A tyrosine stood out at this site, offering both an aromatic face and a hydroxyl from a long loop beside a leucine-rich helix. It belonged to the target, a VRR-NUC domain-containing protein from Xenorhabdus, and the design facing it was a 74-residue minibinder. All structures and binding effects described here were computed rather than measured.

Target sequence: MARTPESKVKEQVDSLLAHVGAYVLTPTTGGFGRSGHADKICCVPDKQGGQGSFLAVEVKAGKNKPTALQCRRLLSALNAGAYAAVVNETNLSVFQTWLDTIHNGTLDGPRYLLPKGITLSVNTKVGR

Starting binder: SFKVFRELHDFVNDNNIPVDASLFNLAGLAFDDDEIKEILKKAKELAKSGKSKEEISDDFFKFIMDKMDKKAAQ

A model of the two together, with the target as the first chain:
Amino acid sequence: MARTPESKVKEQVDSLLAHVGAYVLTPTTGGFGRSGHADKICCVPDKQGGQGSFLAVEVKAGKNKPTALQCRRLLSALNAGAYAAVVNETNLSVFQTWLDTIHNGTLDGPRYLLPKGITLSVNTKVGR
Amino acid sequence: SFKVFRELHDFVNDNNIPVDASLFNLAGLAFDDDEIKEILKKAKELAKSGKSKEEISDDFFKFIMDKMDKKAAQ
């Protein structure tokens, strides 16, 4: 059975999530599904035993971009105080490190992670 | 696509237009070049408006969010 490039990235993401002990839900949507929820909805445990962290992960392969609905759902999660990531081959190692900082409670930076190849190398400044 | 988004980014930074970073980056992912050009046009209008920074921030946020909501509903 041939794996798609995206499913290979999903398997690597699953391995990284399992490594930190995340509880992972993989939502399914039908052809008329209007959810646009991320590929993985996760609770990342706090290493010190505190409250877990909500994390939405959208997985892409190559130069594929999330849809507007997927982006809107990620933004909703961020606005609610969650973490959100778009992960492809280019940022798997950064995702691992970023995920570890969430698990350790040491993240000092944005609650979102995006692939380098989707957003240009343009340095984004936090607005107000 | 990357050229147009970079132009918007540079304009926003050069003119100190307040924008939420997560919204800005997700807009860069969600929108095609024509849509980003519309956002750039809005940013240029706001820069010339004489409005306060707070008013500009609110108007820009609403414009981008309304645009994203419309696209997501398609």

That tyrosine, Tyr112, initially met Ser22 and Asn25 on the binder's second helix, while binder Leu26 lay against target Cys71 and Leu75. The binder's fourth helix formed salt bridges to target Arg72 and Arg128. Each trial edited the parent sequence, meaning the best design up to that point, and was compared with it.

The first trial made Ser22Pro, and the predicted effect was positive. Both residues rested on target Tyr112, but proline offers the ring a nonpolar surface and may also steady the start of the second helix. New contacts included binder Val19 with target Val122 and binder Leu23 with target Leu75. Pro22 entered the parent sequence.

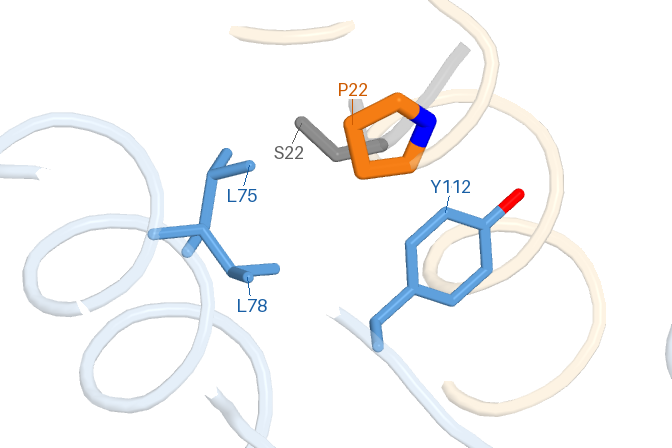
Ser22Pro near target Leu75, Leu78 and Tyr112, with the old side chain gray, the new one orange and target residues blue. Only one of the repeated predictions is pictured each time, with dashes for its possible hydrogen bonds; the description keeps to bonds found in a majority of the models.

Leu26Asn came out far behind in the prediction. Leucine had covered target Cys71 and Leu75, whereas the variant could not be placed reliably on the target. A polar amide probably could not pay for shedding its water against such a nonpolar patch.

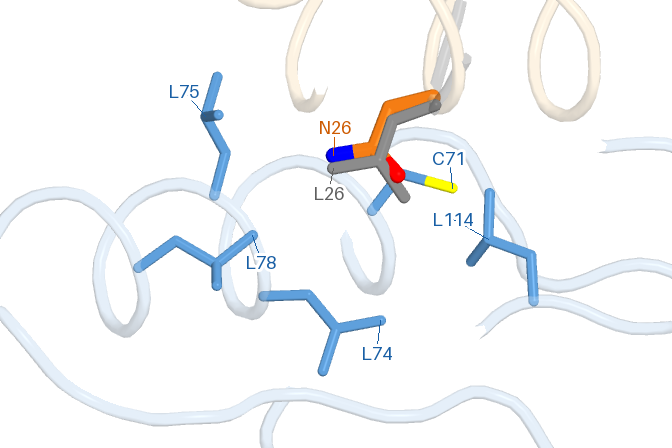
Leu26Asn, overlaid on the parent's pose, with target Cys71, Leu74, Leu75, Leu78 and Leu114.

Val12Ile with Leu26Phe was computed to be favorable. In the first helix, Ile12 reached target Val122, where valine had made no lasting contact. Phe26 kept target Cys71 and Leu75 and extended to Leu74, Leu78, Tyr112 and Leu114, although binder Leu23 and Met65 left target Leu75. Fuller hydrophobic coverage was a plausible cause, but the credit could not be divided. Both edits were carried forward.

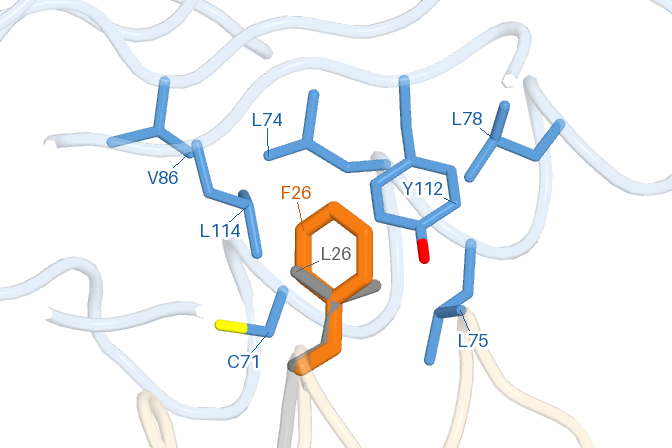
Leu26Phe among target Cys71, Leu74, Leu75, Leu78, Val86, Tyr112 and Leu114.

For Val19Ile with Met68Glu, the predicted effect was strongly negative, and no dependable complex emerged. Binder Val19, in a loop, had touched target Val122 and shared a backbone hydrogen bond with Thr124. Binder Met68, in the fourth helix, had lain against target Cys71 and Arg72. A charge replacing methionine seemed the harsher change, though crowding by isoleucine could not be excluded.

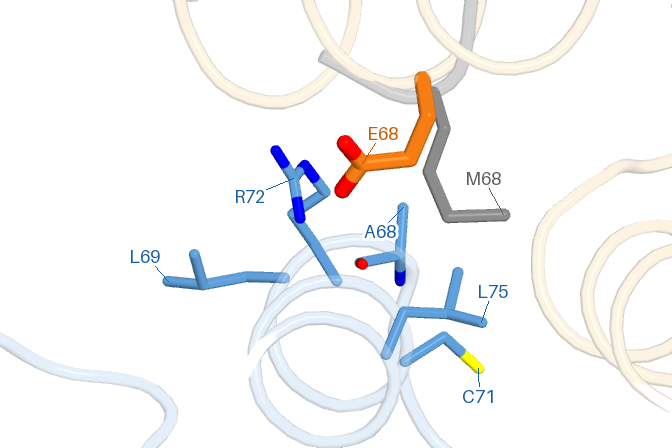
Met68Glu, overlaid on the parent's pose, with target Ala68, Leu69, Cys71, Arg72 and Leu75.

Asn16Met with Ala21Gln came out level in the prediction. Loop residue 16 only grazed the target, at Thr124 before and at Asn123 too afterward. Gln21 settled against target Val122, which alanine had merely brushed. These positions appeared peripheral, and neither edit was kept.

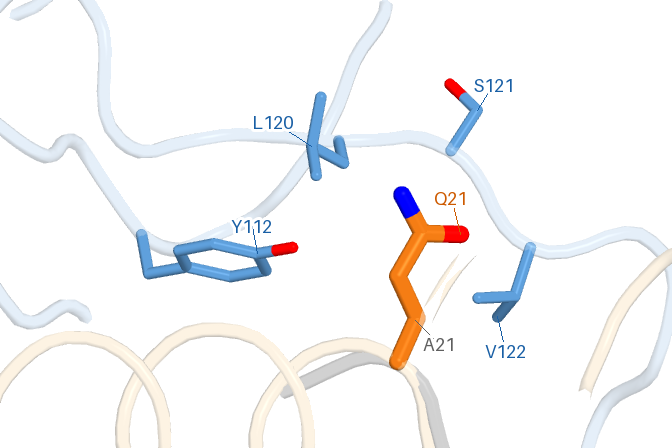
Ala21Gln beside target Tyr112, Leu120, Ser121 and Val122.

Met68Arg was computed to be highly unfavorable. Methionine's fit against target Cys71 and Arg72 gave way to an uncertain binding position. Repulsion from Arg72 was possible, but the earlier glutamate variant, albeit with a second edit, had fared badly too. The simpler inference was that this position needed an uncharged, nonpolar side chain.

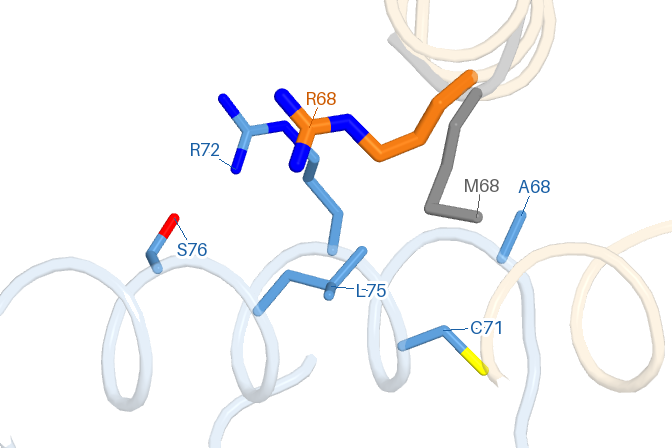
Met68Arg, overlaid on the parent's pose, with target Ala68, Cys71, Arg72, Leu75 and Ser76.

With Pro18Glu, the predicted effect was neutral. This loop residue traded target Val126 for Asn123 and Lys125, and binder Asn13 slipped off target Val122. Bringing an acid near the lysine yielded no net gain, perhaps because both remained exposed to water. Pro18 stayed.

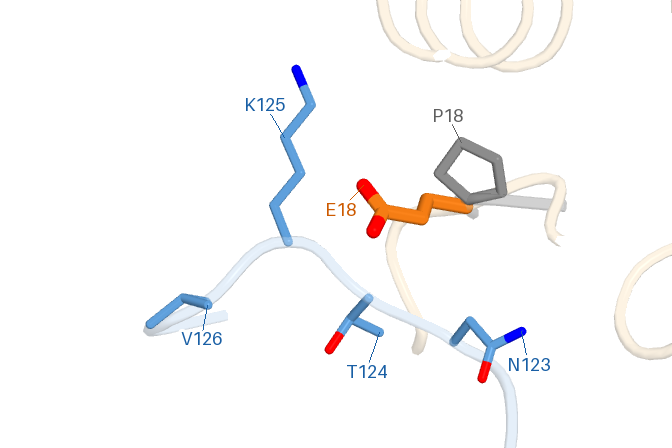
Pro18Glu alongside target Asn123, Thr124, Lys125 and Val126.

Ala21Pro came out neither ahead nor behind in the prediction and was not adopted. Alanine had skimmed target Tyr112 and Val122, while proline sat more firmly on Val122. As with glutamine, closer contact from this edge of the second helix seemed to count for little.

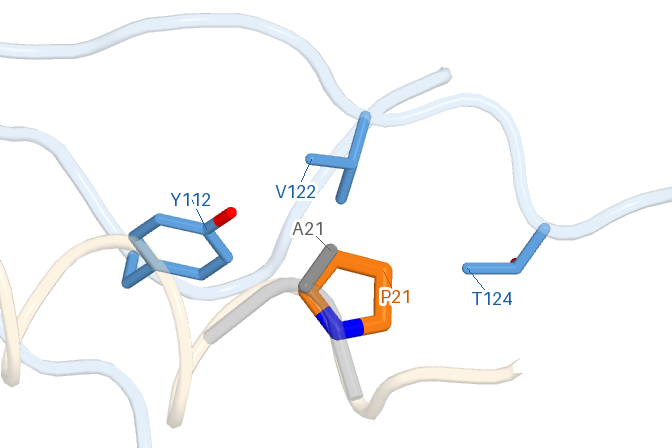
Ala21Pro near target Tyr112, Val122 and Thr124.

The predicted effect of Phe24Asn was negative. The ring on the second helix had leaned on target Val122, which asparagine scarcely reached, and a new contact between binder Leu29 and target Cys71 did not compensate. Losing nonpolar cover over the valine was the likely cost, so Phe24 remained.

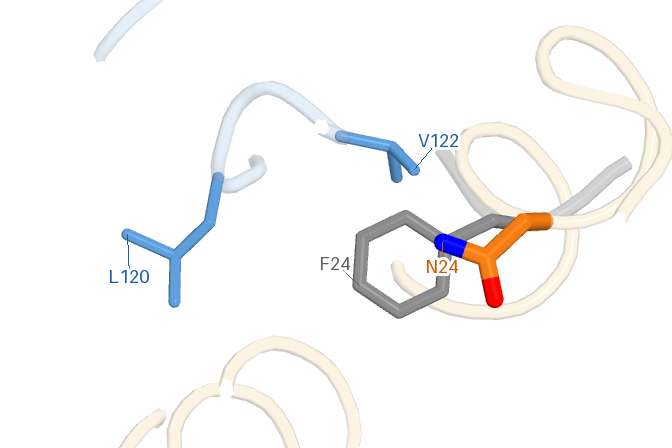
Phe24Asn with target Leu120 and Val122.

Pro18Gly was computed to make little difference and was set aside. Glycine gave up proline's contact with target Val126, and binder Asn13 stopped resting on target Asn123. The loop apparently depended on neither the side chain nor the rigidity of proline.

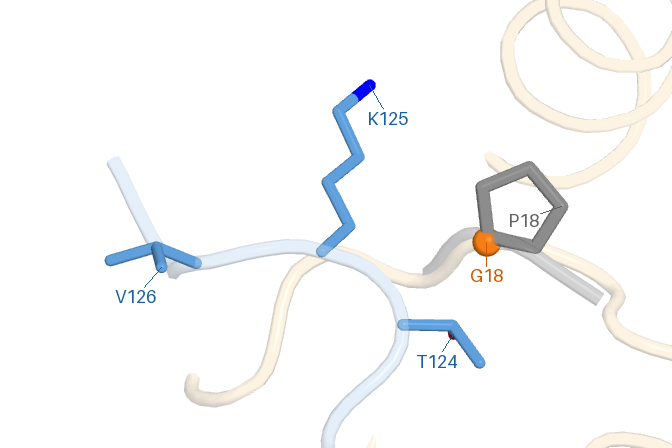
Pro18Gly near target Thr124, Lys125 and Val126.

Pro18Gln with Ser57Thr left the prediction about where it was. Gln18 met target Lys125 instead of Val126, and binder Asn13 again left target Val122. In the fourth helix, Thr57 lost serine's faint touch on target Val126. Both positions seemed tolerant, and the parent sequence stood.

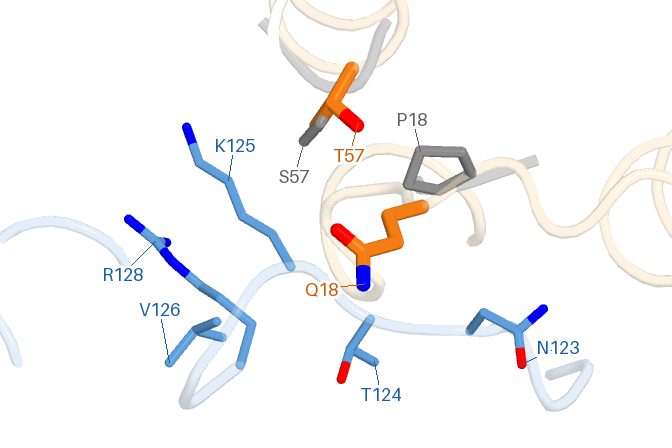
Pro18Gln and Ser57Thr with target Asn123, Thr124, Lys125, Val126 and Arg128.

Gly28Glu with Ala30Leu came out behind in the prediction. Residue 28 remained marginal, brushing target Gly117 instead of Lys65. Alanine had fitted against target Ala68 and Cys71, but Leu30 kept only Ala68. Binder Phe26 also lost target Tyr112, and binder Leu29 lost target Ile118. The larger residues may have nudged the second helix out of place, though neither edit was tested alone.

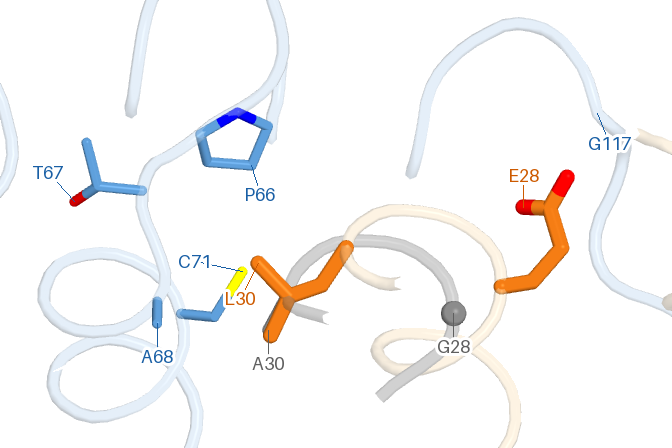
Ala30Leu and Gly28Glu with target Pro66, Thr67, Ala68, Cys71 and Gly117.

Ile12Thr was computed to be strongly unfavorable. The contact with target Val122 disappeared and the binder shifted. Neighboring binder Asn13 also lost Val122, along with its hydrogen bonds to the target backbone at Ser121 and Asn123. Since the original valine had held a pose without steady contact here, threonine's hydroxyl was the likelier problem, perhaps disturbing the nonpolar packing that positioned the first helix.

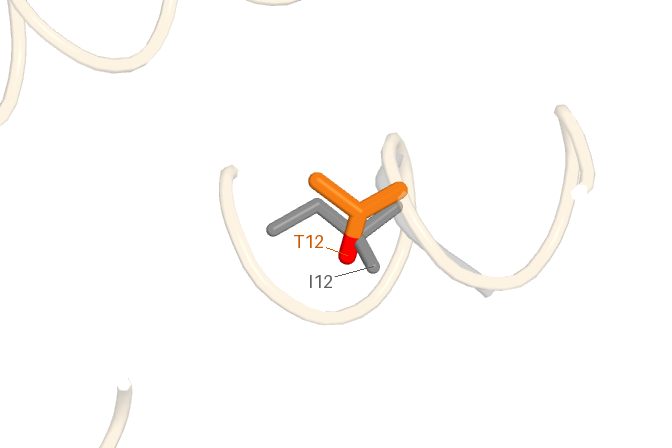
Ile12Thr, with the old binder overlaid on the new pose and no target residue near enough to draw.

Leu23Met with Ala30Gly came out far behind in the prediction, leaving the binder's placement unresolved. Leu23 had only grazed target Leu75, whereas Ala30 had sat against target Ala68 and Cys71. Glycine removes that methyl group and tends to loosen helices, which made it the stronger suspect, but methionine may have contributed.

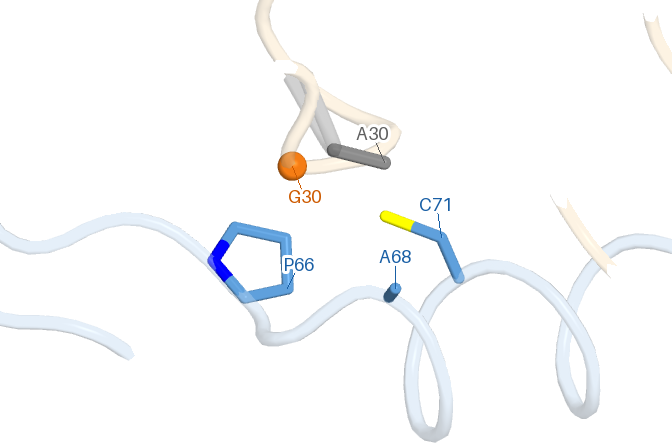
Ala30Gly, overlaid on the parent's pose, with target Pro66, Ala68 and Cys71.

For Asn25His with Met65Leu, the predicted effect was strongly positive. His25 preserved asparagine's hydrogen bonds to target Tyr112 and the Leu120 backbone, stayed against Thr119, and added ring packing on Tyr112. Binder Leu65 lay on target Arg72 as methionine had. Binder Asn13 and Val19 gained backbone hydrogen bonds to target Asn123 and Val126, respectively, while binder Phe2 and Phe5 left target Leu120 and Phe5 met Ile118. Histidine's blend of polarity and aromatic surface was an appealing explanation, though leucine's share was unknown. Both edits joined the parent sequence.

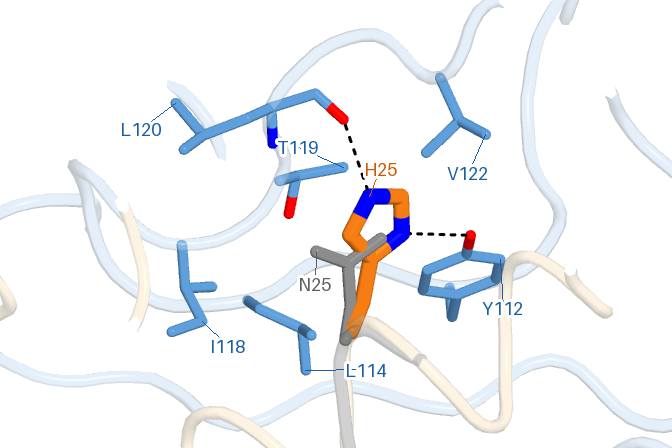
Asn25His among target Tyr112, Leu114, Ile118, Thr119, Leu120 and Val122.

Pro18Arg with Phe26Ala was computed to be very unfavorable. Arg18 spread along target Asn123, Thr124 and Lys125, a stretch proline had barely met. Ala26 retained target Cys71 and Leu75 but gave up Leu74, Leu78, Tyr112 and Leu114, and binder Phe2 and Phe5 left target Ile118. Given the earlier tolerance at position 18, an underfilled hydrophobic pocket at 26 was the more probable cause.

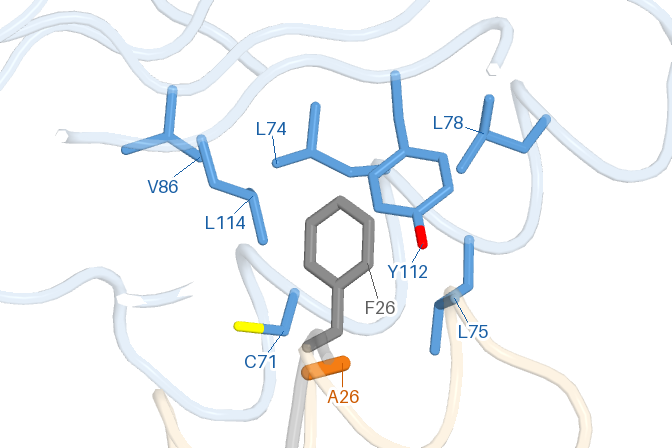
Phe26Ala with target Cys71, Leu74, Leu75, Leu78, Val86, Tyr112 and Leu114.

Pro22Ala with Phe26Leu came out roughly even in the prediction and was not kept. Ala22 still rested on target Tyr112. Leu26 drew back to target Cys71 and Leu75, and binder Asp58 lost its salt bridge to target Arg128. Because Leu26 had the same partners as Ala26, contacts alone did not explain the difference. Leucine's greater volume probably sufficed, suggesting that an aromatic ring was optional in this background.

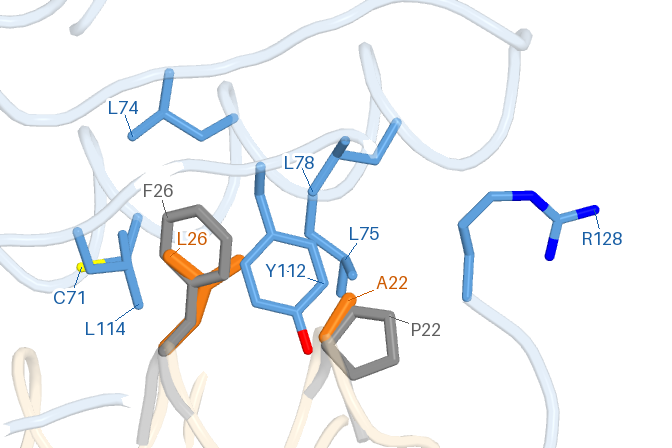
Phe26Leu and Pro22Ala with target Cys71, Leu74, Leu75, Leu78, Tyr112, Leu114 and Arg128.

The best design overall carried Val12Ile, Ser22Pro, Asn25His, Leu26Phe and Met65Leu. It came out far ahead of the starting binder in the prediction, with a confidently modelled interface.

Final binder: SFKVFRELHDFINDNNIPVDAPLFHFAGLAFDDDEIKEILKKAKELAKSGKSKEEISDDFFKFILDKMDKKAAQ

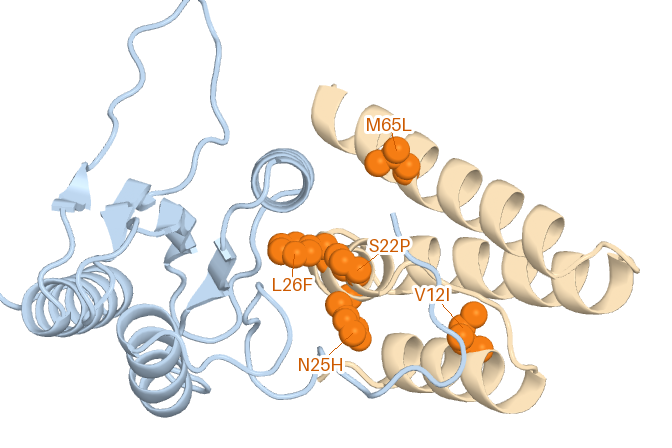
The whole final complex, with the target pale blue, the binder pale orange and the side chains that differ from the start as orange spheres.

The predictions favored a binder that covered the target's nonpolar patch around Cys71, Leu75 and Tyr112. That meant a sizable hydrophobic residue, phenylalanine or leucine, at binder position 26, an uncharged one such as methionine at 68, and proline or alanine at 22. The best design also had His25 both packing and hydrogen bonding at target Tyr112, introduced together with Leu65, and a small Ala30, though edits at 30 were only tested in pairs.

Along the target's loop, the predictions favored nonpolar binder residues, Ile12 and Phe24, near target Val122, with binder Asn13 and Val19 hydrogen bonding to the target backbone. Binder Leu29 and the Asp69 salt bridge to target Arg72 persisted but were never edited. Binder positions 16, 18, 21 and 57 accepted the changes tried in the neutral trials without gain. The changes to avoid were polar residues at 12, 24 or 26 and arginine at 68, and probably also glutamate at 68, alanine at 26, and glycine or a bulky side chain at 30.